A binder for this site on a bacterial ferritin-like domain-containing protein had to cover a mostly helical surface where leucine, valine and alanine lay among glutamates, arginines and a lysine. The problem was to bury the nonpolar groups without leaving their charged neighbours short of water or a partner.

The target sequence: MAATQELIDGLNEDLAAEYQAVIMYRTYASLVTGPYRPDLKAFFEGEIPDELSHAALLADKVVALGGIPTVRVPEVPVPQDNRGMLESALQAEVETIERYTRRIEQAEAAGEISIKIQLEDLIVDESNHRDDIRRMLKDWR

The starting nanobody: QLQLVESGGGLVQAGGSMRLSCAASRNTESDTVGWHRQAPGKQRELVAKITPLGTNYADSVKGRFTISRDNTKNTVYLQMNSLKVEDTAVYYCAAYDIIDDEYYWGQGTQVTVSS

Modelled complex:
Amino acid sequence: MAATQELIDGLNEDLAAEYQAVIMYRTYASLVTGPYRPDLKAFFEGEIPDELSHAALLADKVVALGGIPTVRVPEVPVPQDNRGMLESALQAEVETIERYTRRIEQAEAAGEISIKIQLEDLIVDESNHRDDIRRMLKDWR
Amino acid sequence: QLQLVESGGGLVQAGGSMRLSCAASRNTESDTVGWHRQAPGKQRELVAKITPLGTNYADSVKGRFTISRDNTKNTVYLQMNSLKVEDTAVYYCAAYDIIDDEYYWGQGTQVTVSS
Repeated sequence: MAATQELIDGLNEDLAAEYQAVIMYRTYASLVTGPYRPDLKAFFEGEIPDELSHAALLADKVVALGGIPTVRVPEVPVPQDNRGMLESALQAEVETIERYTRRIEQAEAAGEISIKIQLEDLIVDESNHRDDIRRMLKDWR
Repeated sequence: QLQLVESGGGLVQAGGSMRLSCAASRNTESDTVGWHRQAPGKQRELVAKITPLGTNYADSVKGRFTISRDNTKNTVYLQMNSLKVEDTAVYYCAAYDIIDDEYYWGQGTQVTVSS
């Protein structure tokens, strides 16, 4: 069905962004500097397992729908400083929530209610991470 | 508290070029800044955006439009090339403050592409 193929394409867009996030956080954890490096390194490294778990869920659903999981990784920005790294991470979390919101609509249209529910759970997790980054940046300005 | 002022619109022949400017009252380097357009009787649609992650474009304008910024002037530009009659719309600059979760809109600038 056209709706199922649209959902497969969307889940692959989401999967690619999850791979991007893994590489972003791995890269930023190594790049952070200054007196807060231990805290920032731990922060970025600590989120990597969750992003890998999201990637696994998305890839498995793509296969279950008859698709092939993407191996594409979107370009990873390399900011000049810690603030830029946090800003890029925040933008990525905001965009992930937006994509998952659109994907929920596609999953419902395709009759994939279980996928819709799982995406709603992921939005809760991503929203918490977004809120944490916002708190870190609030006083930075 | 963020004010956005668009300029640069007007009348242009199909195949022509035009550059829109969006002047902001503060630095928007950390924000999502985008150009939206609304043709008569249609819903407003995102045309292009620039964020800390990079730029994105609607399929209908890829290869023809370029979004850019000059942080020394707090200004975001939309360079529009190879204009088509269907590009006729009011173009709005919008900014999303991803830290405070606030949206800001400009008043819009008319772009009319004549055949």

All structures and outcomes here were computed rather than measured, with each design judged at its predicted interface.

At the start, the binder's CDR1 and CDR2 loops gathered around the target's E87 and Q91, while CDR3 reached across to its R134, L137 and K138. Each round made replacements in the parent, the best design up to that point.

In round 1, the D97E/D100S form was predicted to perform far worse against the target than the parent. In CDR3, D97 had made no steady target contact, while D100 had formed a salt bridge with the target's K138, which serine could not reproduce. The variant had no reliable placement, so its contacts were unknown.

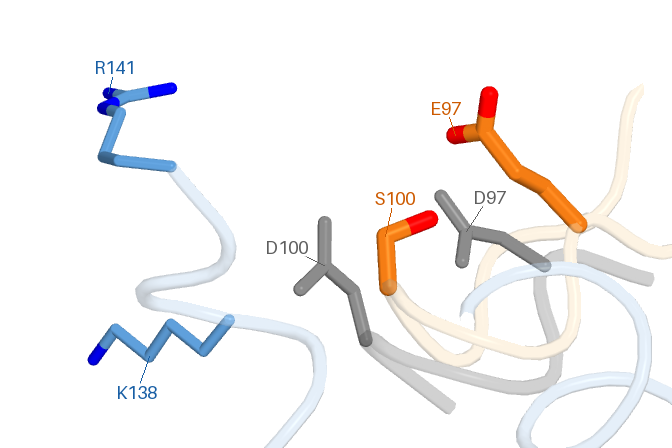
D97E/D100S beside target K138 and R141, with old side chains in gray, new ones in orange and target residues in blue. The close-ups each come from a single predicted structure, whose polar contacts are dashed; the text goes by what most predictions agree on, which may be fewer bonds.

For D97L/D101T, predicted binding strength shrank sharply. The binder's D101 had lain against the target's R134 and paired with its charge. No dependable complex emerged, perhaps because threonine lacked that carboxylate, although leucine at 97 might also have disturbed the loop.

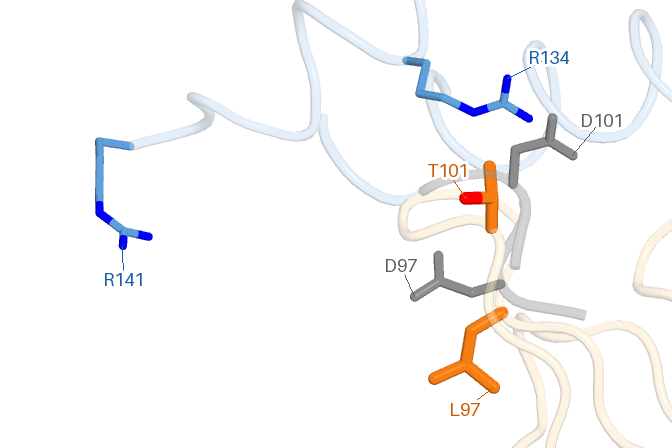
D97L/D101T with target R134 and R141.

The S30H/I98W variant looked like a far worse binder than the parent in the model. S30 in CDR1 had hydrogen-bonded to target E87, and I98 in CDR3 had rested on target L90 and Q91 while its backbone bonded to R134. Either bulky ring might have crowded the interface, but the new arrangement was too uncertain to tell.

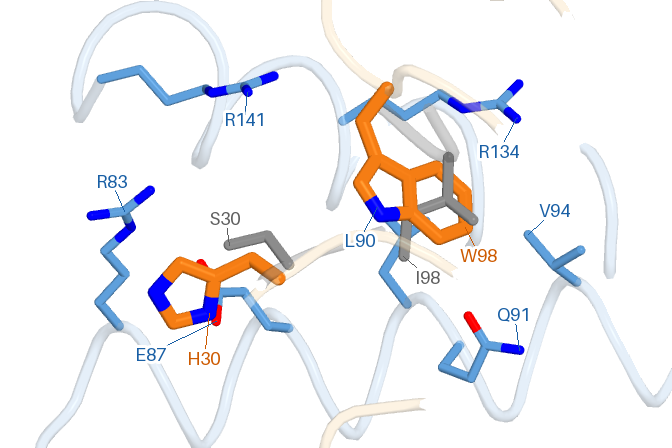
S30H/I98W laid onto the parent's pose, near target E87, L90, Q91 and R134.

K49Y/D100T weakened predicted binding. K49 in CDR2 had only grazed the target's E95 and E98, yet its positive charge might have suited that acidic pair. Threonine also removed the charge facing target K138, and without a trustworthy complex neither loss could be singled out.

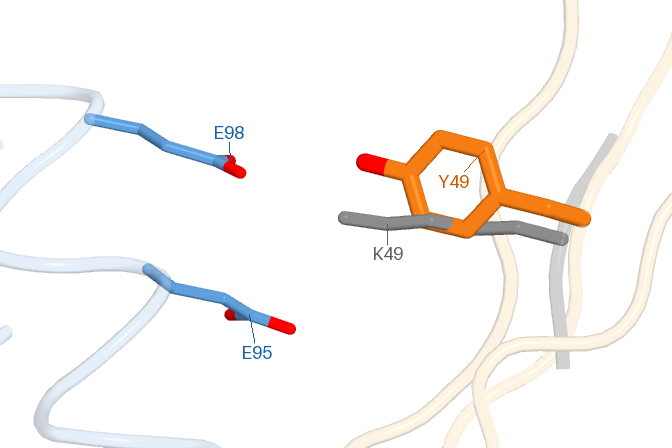
K49Y beside target E95 and E98.

In round 5, the P52H/L53S form performed far worse than the parent in the prediction, with no settled binding mode. In CDR2, P52 had lain against target E87 and Q91, and L53 had nestled among target M24, P77, S88, Q91 and A92. Serine probably filled that largely nonpolar niche poorly, and losing proline might have loosened the loop.

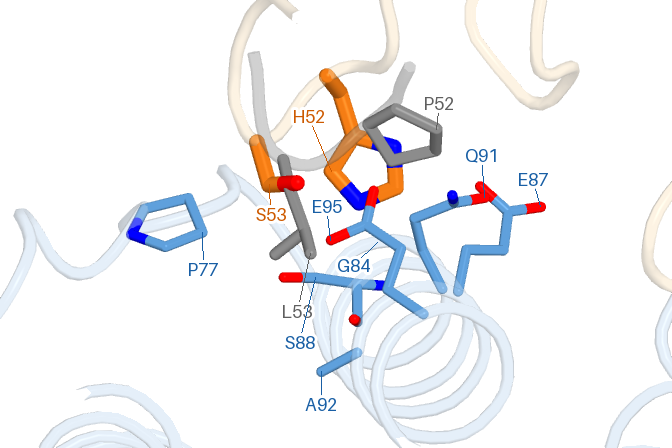
P52H/L53S among target residues including P77, E87, S88, Q91 and A92.

With D100E/D101W, computed binding strength fell steeply, and the nanobody's position became uncertain. Glutamate kept the charge that had paired with target K138, on a longer arm, whereas tryptophan gave up the salt bridge to target R134. As in round 2, the result suggested a need for D101 without isolating it.

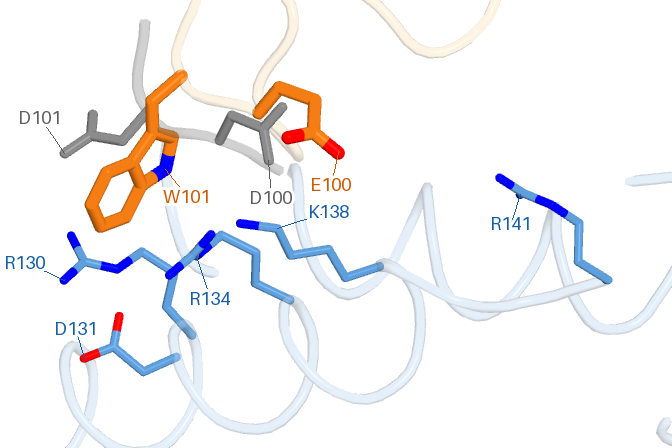
D100E/D101W near target R130, D131, R134, K138 and R141.

The Y96W/I99R variant looked like a worse binder than the parent when modelled. In CDR3, Y96 had hydrogen-bonded to target R134, and I99 had made hydrophobic contact with target L137. The new contacts could not be established, but an arginine near the target's R134 and K138 might have been repelled.

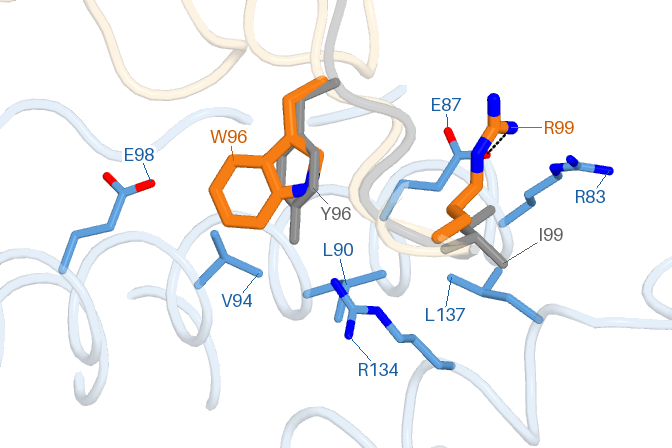
Y96W/I99R with target residues including V94, E98, R134 and L137.

L53V/D100A greatly weakened predicted binding and left no convincing complex. Valine was still hydrophobic but shorter, and perhaps could not reach the target's P77 and A92 as leucine had. Alanine also removed any side-chain bond to target K138, so either replacement could have contributed.

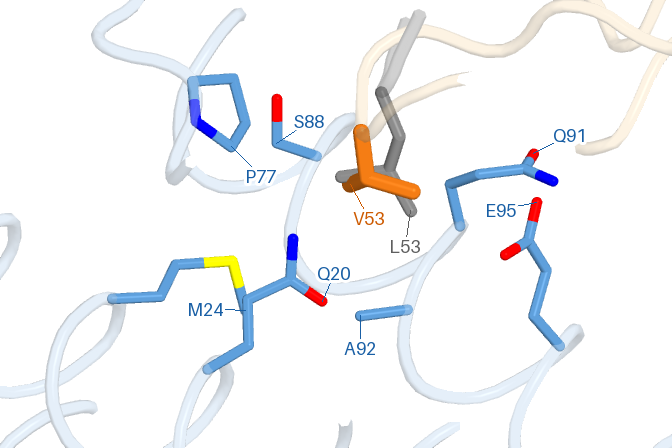
L53V among target residues including M24, P77, S88, Q91 and A92.

In round 9, the R26Y/I99Y form was expected to perform far worse than the parent, still the starting nanobody. R26 in CDR1 had no consistent target partner, whereas I99 had leaned on target L137. A broad aromatic ring might have fitted there less well than isoleucine, though the variant's placement was too doubtful to show it.

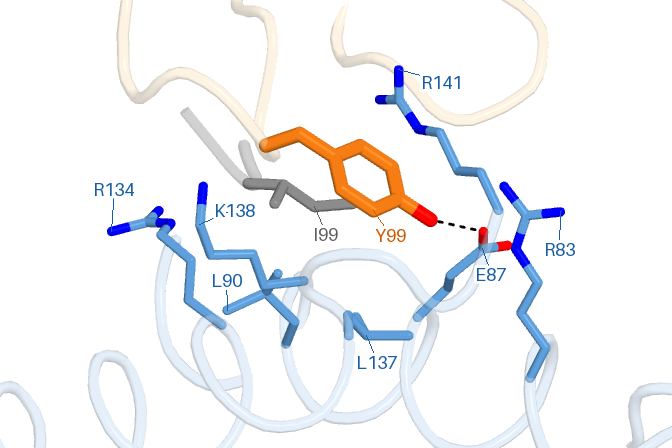
I99Y near target residues including L90, R134, L137 and K138.

For D100N/Y103K, predicted binding strength grew, and this variant became the parent. N100 traded the salt bridge with target K138 for a hydrogen bond, while CDR3 position 103 made no steady target contact before or after. The contacts did not explain the gain. A negative charge at 100 was evidently dispensable here, so the earlier losses might have reflected side-chain shape or the accompanying replacements.

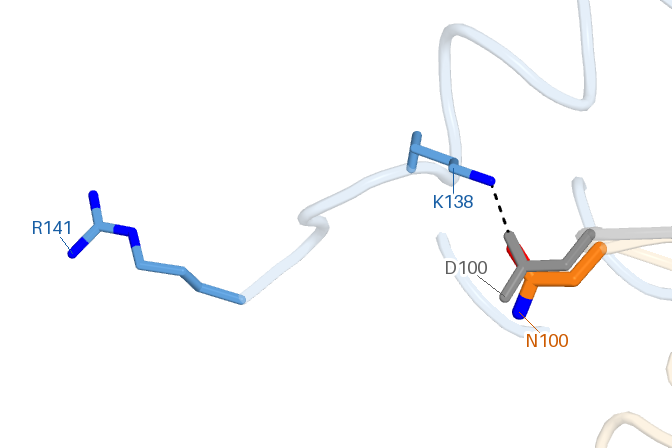
D100N beside target K138 and R141.

The Y96L/I98V variant looked like a worse binder than this new parent in the model. L96 lost tyrosine's hydrogen bond to target R134 and found no other steady partner. V98 kept the backbone bond to R134 and the contact with target L90, but no longer reached Q91. The smaller side chains seemed to cover too little of the surface.

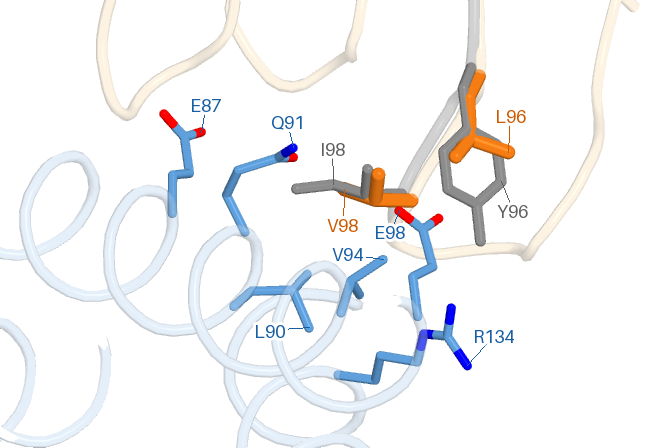
Y96L/I98V with target residues including L90, Q91, V94 and R134.

L53E/D101Q severely weakened computed binding, leaving the docking unresolved. Glutamate put a charge where leucine had sat among target M24, P77 and A92, and burying an unpaired carboxylate is generally costly. Glutamine, meanwhile, could not keep the salt bridge to target R134.

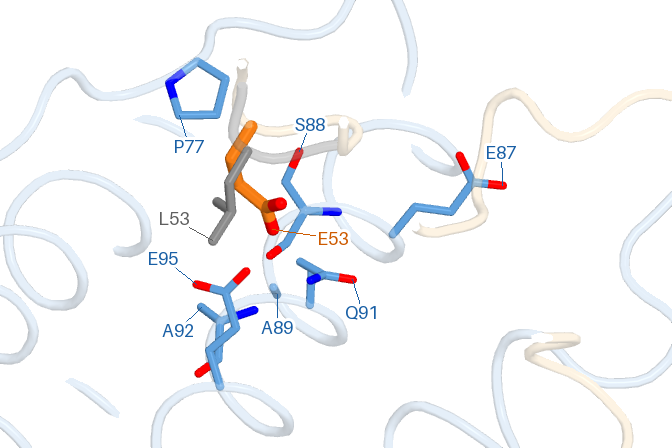
L53E laid onto the parent's pose, near target P77, S88, Q91, A92 and E95.

In round 13, the Y96F/I98R form was predicted to perform worse than the parent. Lacking the hydroxyl, F96 lost its hydrogen bond and merely brushed target V94 and R134. R98 kept isoleucine's contacts and added a salt bridge to target E87 and a hydrogen bond to Q91. Those gains apparently did not offset the loss at 96, the cost of stripping water from arginine, or both.

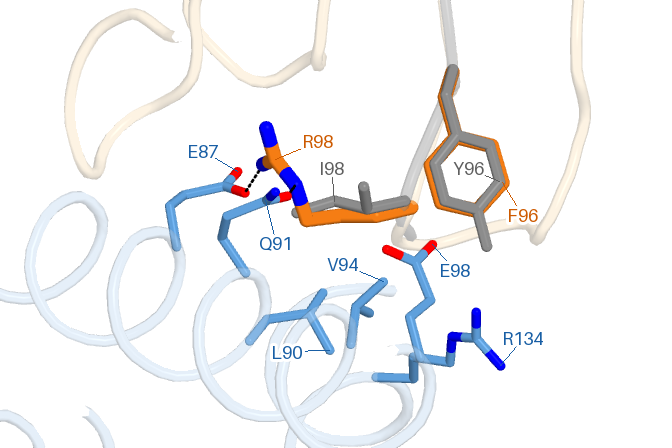
Y96F/I98R with target residues including E87, Q91, V94 and R134.

With T32A/Y96W, modelled binding strength rose, and both replacements were carried forward. In CDR1, A32 gave up threonine's hydrogen bond to target Q91 and scarcely touched it. W96 exchanged the bond to target R134 for packing against V94 and E98, while the binder's L53 lost contact with target S88. The larger ring might have repaid those losses, and its acceptance here cast suspicion on I99R in round 7.

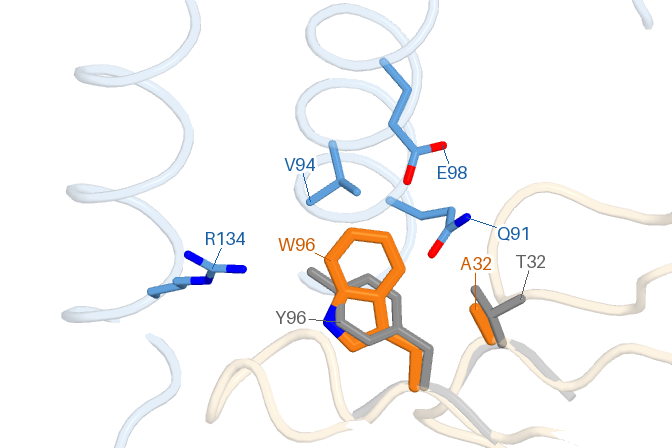
T32A/Y96W beside target Q91, V94, E98 and R134.

The S30K/A32V variant looked like a far worse binder than the parent in the prediction, and it could not be placed reliably. Lysine might in principle have paired with target E87, but perhaps it was too long for the spot where serine had bonded. Valine added bulk near target Q91, although the similarly sized threonine had fitted there.

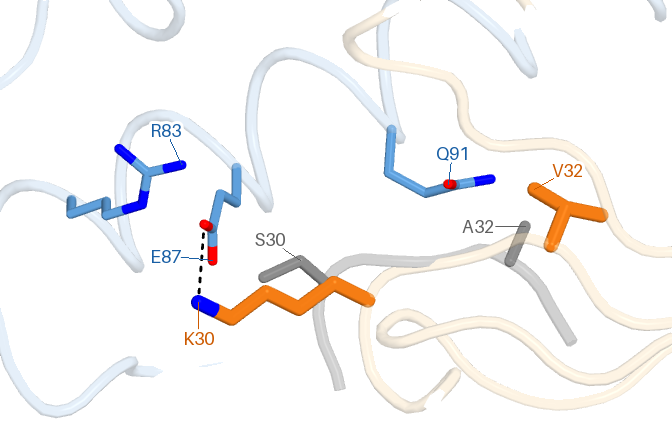
S30K/A32V near target R83, E87 and Q91.

P52L/W96Y improved predicted binding and was kept. L52 lay against target E87 and S88, giving up proline's contact with Q91 and a backbone bond to S88. The restored Y96 regained its hydrogen bond to target R134 while still touching V94. Elsewhere, the binder's K49 switched its salt bridge from target E95 to E98, T51 gained a hydrogen bond to target E95, and I98 reached target V94. This suggested a small resettling of the interface, attributable to neither replacement alone.

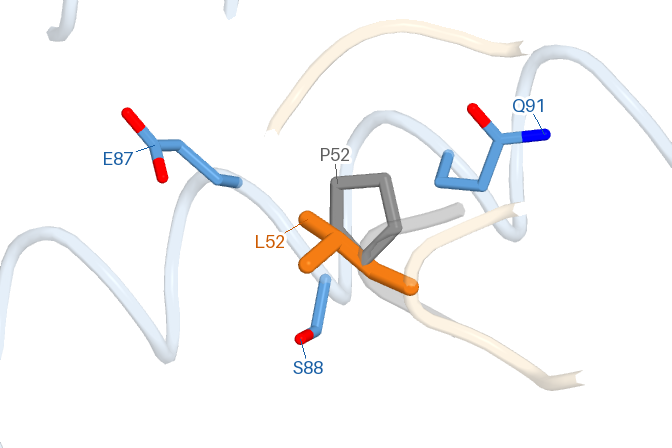
P52L beside target E87, S88 and Q91.

That design, T32A/P52L/D100N/Y103K relative to the start, was the best overall. It was predicted to bind far better than the starting nanobody, with moderate confidence in its interface.

Its sequence: QLQLVESGGGLVQAGGSMRLSCAASRNTESDAVGWHRQAPGKQRELVAKITLLGTNYADSVKGRFTISRDNTKNTVYLQMNSLKVEDTAVYYCAAYDIINDEKYWGQGTQVTVSS

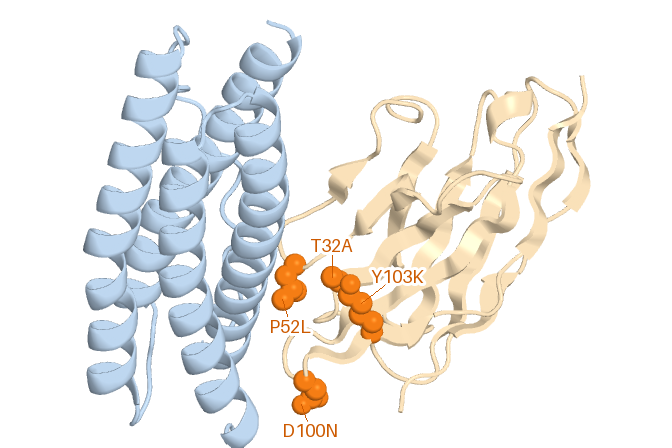
The whole final complex, with the target pale blue, the binder pale orange and side chains that differ from the start as orange spheres.

The predictions favored a binder with aliphatic side chains over the target's nonpolar groups: L53 against P77, Q91 and A92, I98 against L90, Q91 and V94, and I99 against L137, with L52 alongside on E87 and S88. Around these they favored well-placed polar partners, namely a small S30 for target E87, K49 for target E98, T51 for target E95, and an acidic D101 for target R134. Binder position 96 suited an aromatic residue that either bonded to R134, as tyrosine did, or packed more broadly, as tryptophan did. Alanine at 32, asparagine at 100 and lysine at 103 were accommodated without being among the main final contacts.

The changes to avoid, on these predictions, were shortening L53 or making it polar, removing the charge of D101, and putting large aromatic or long basic side chains at binder positions 30, 98 or 99. Because the replacements always came in pairs, each of these preferences remained an inference.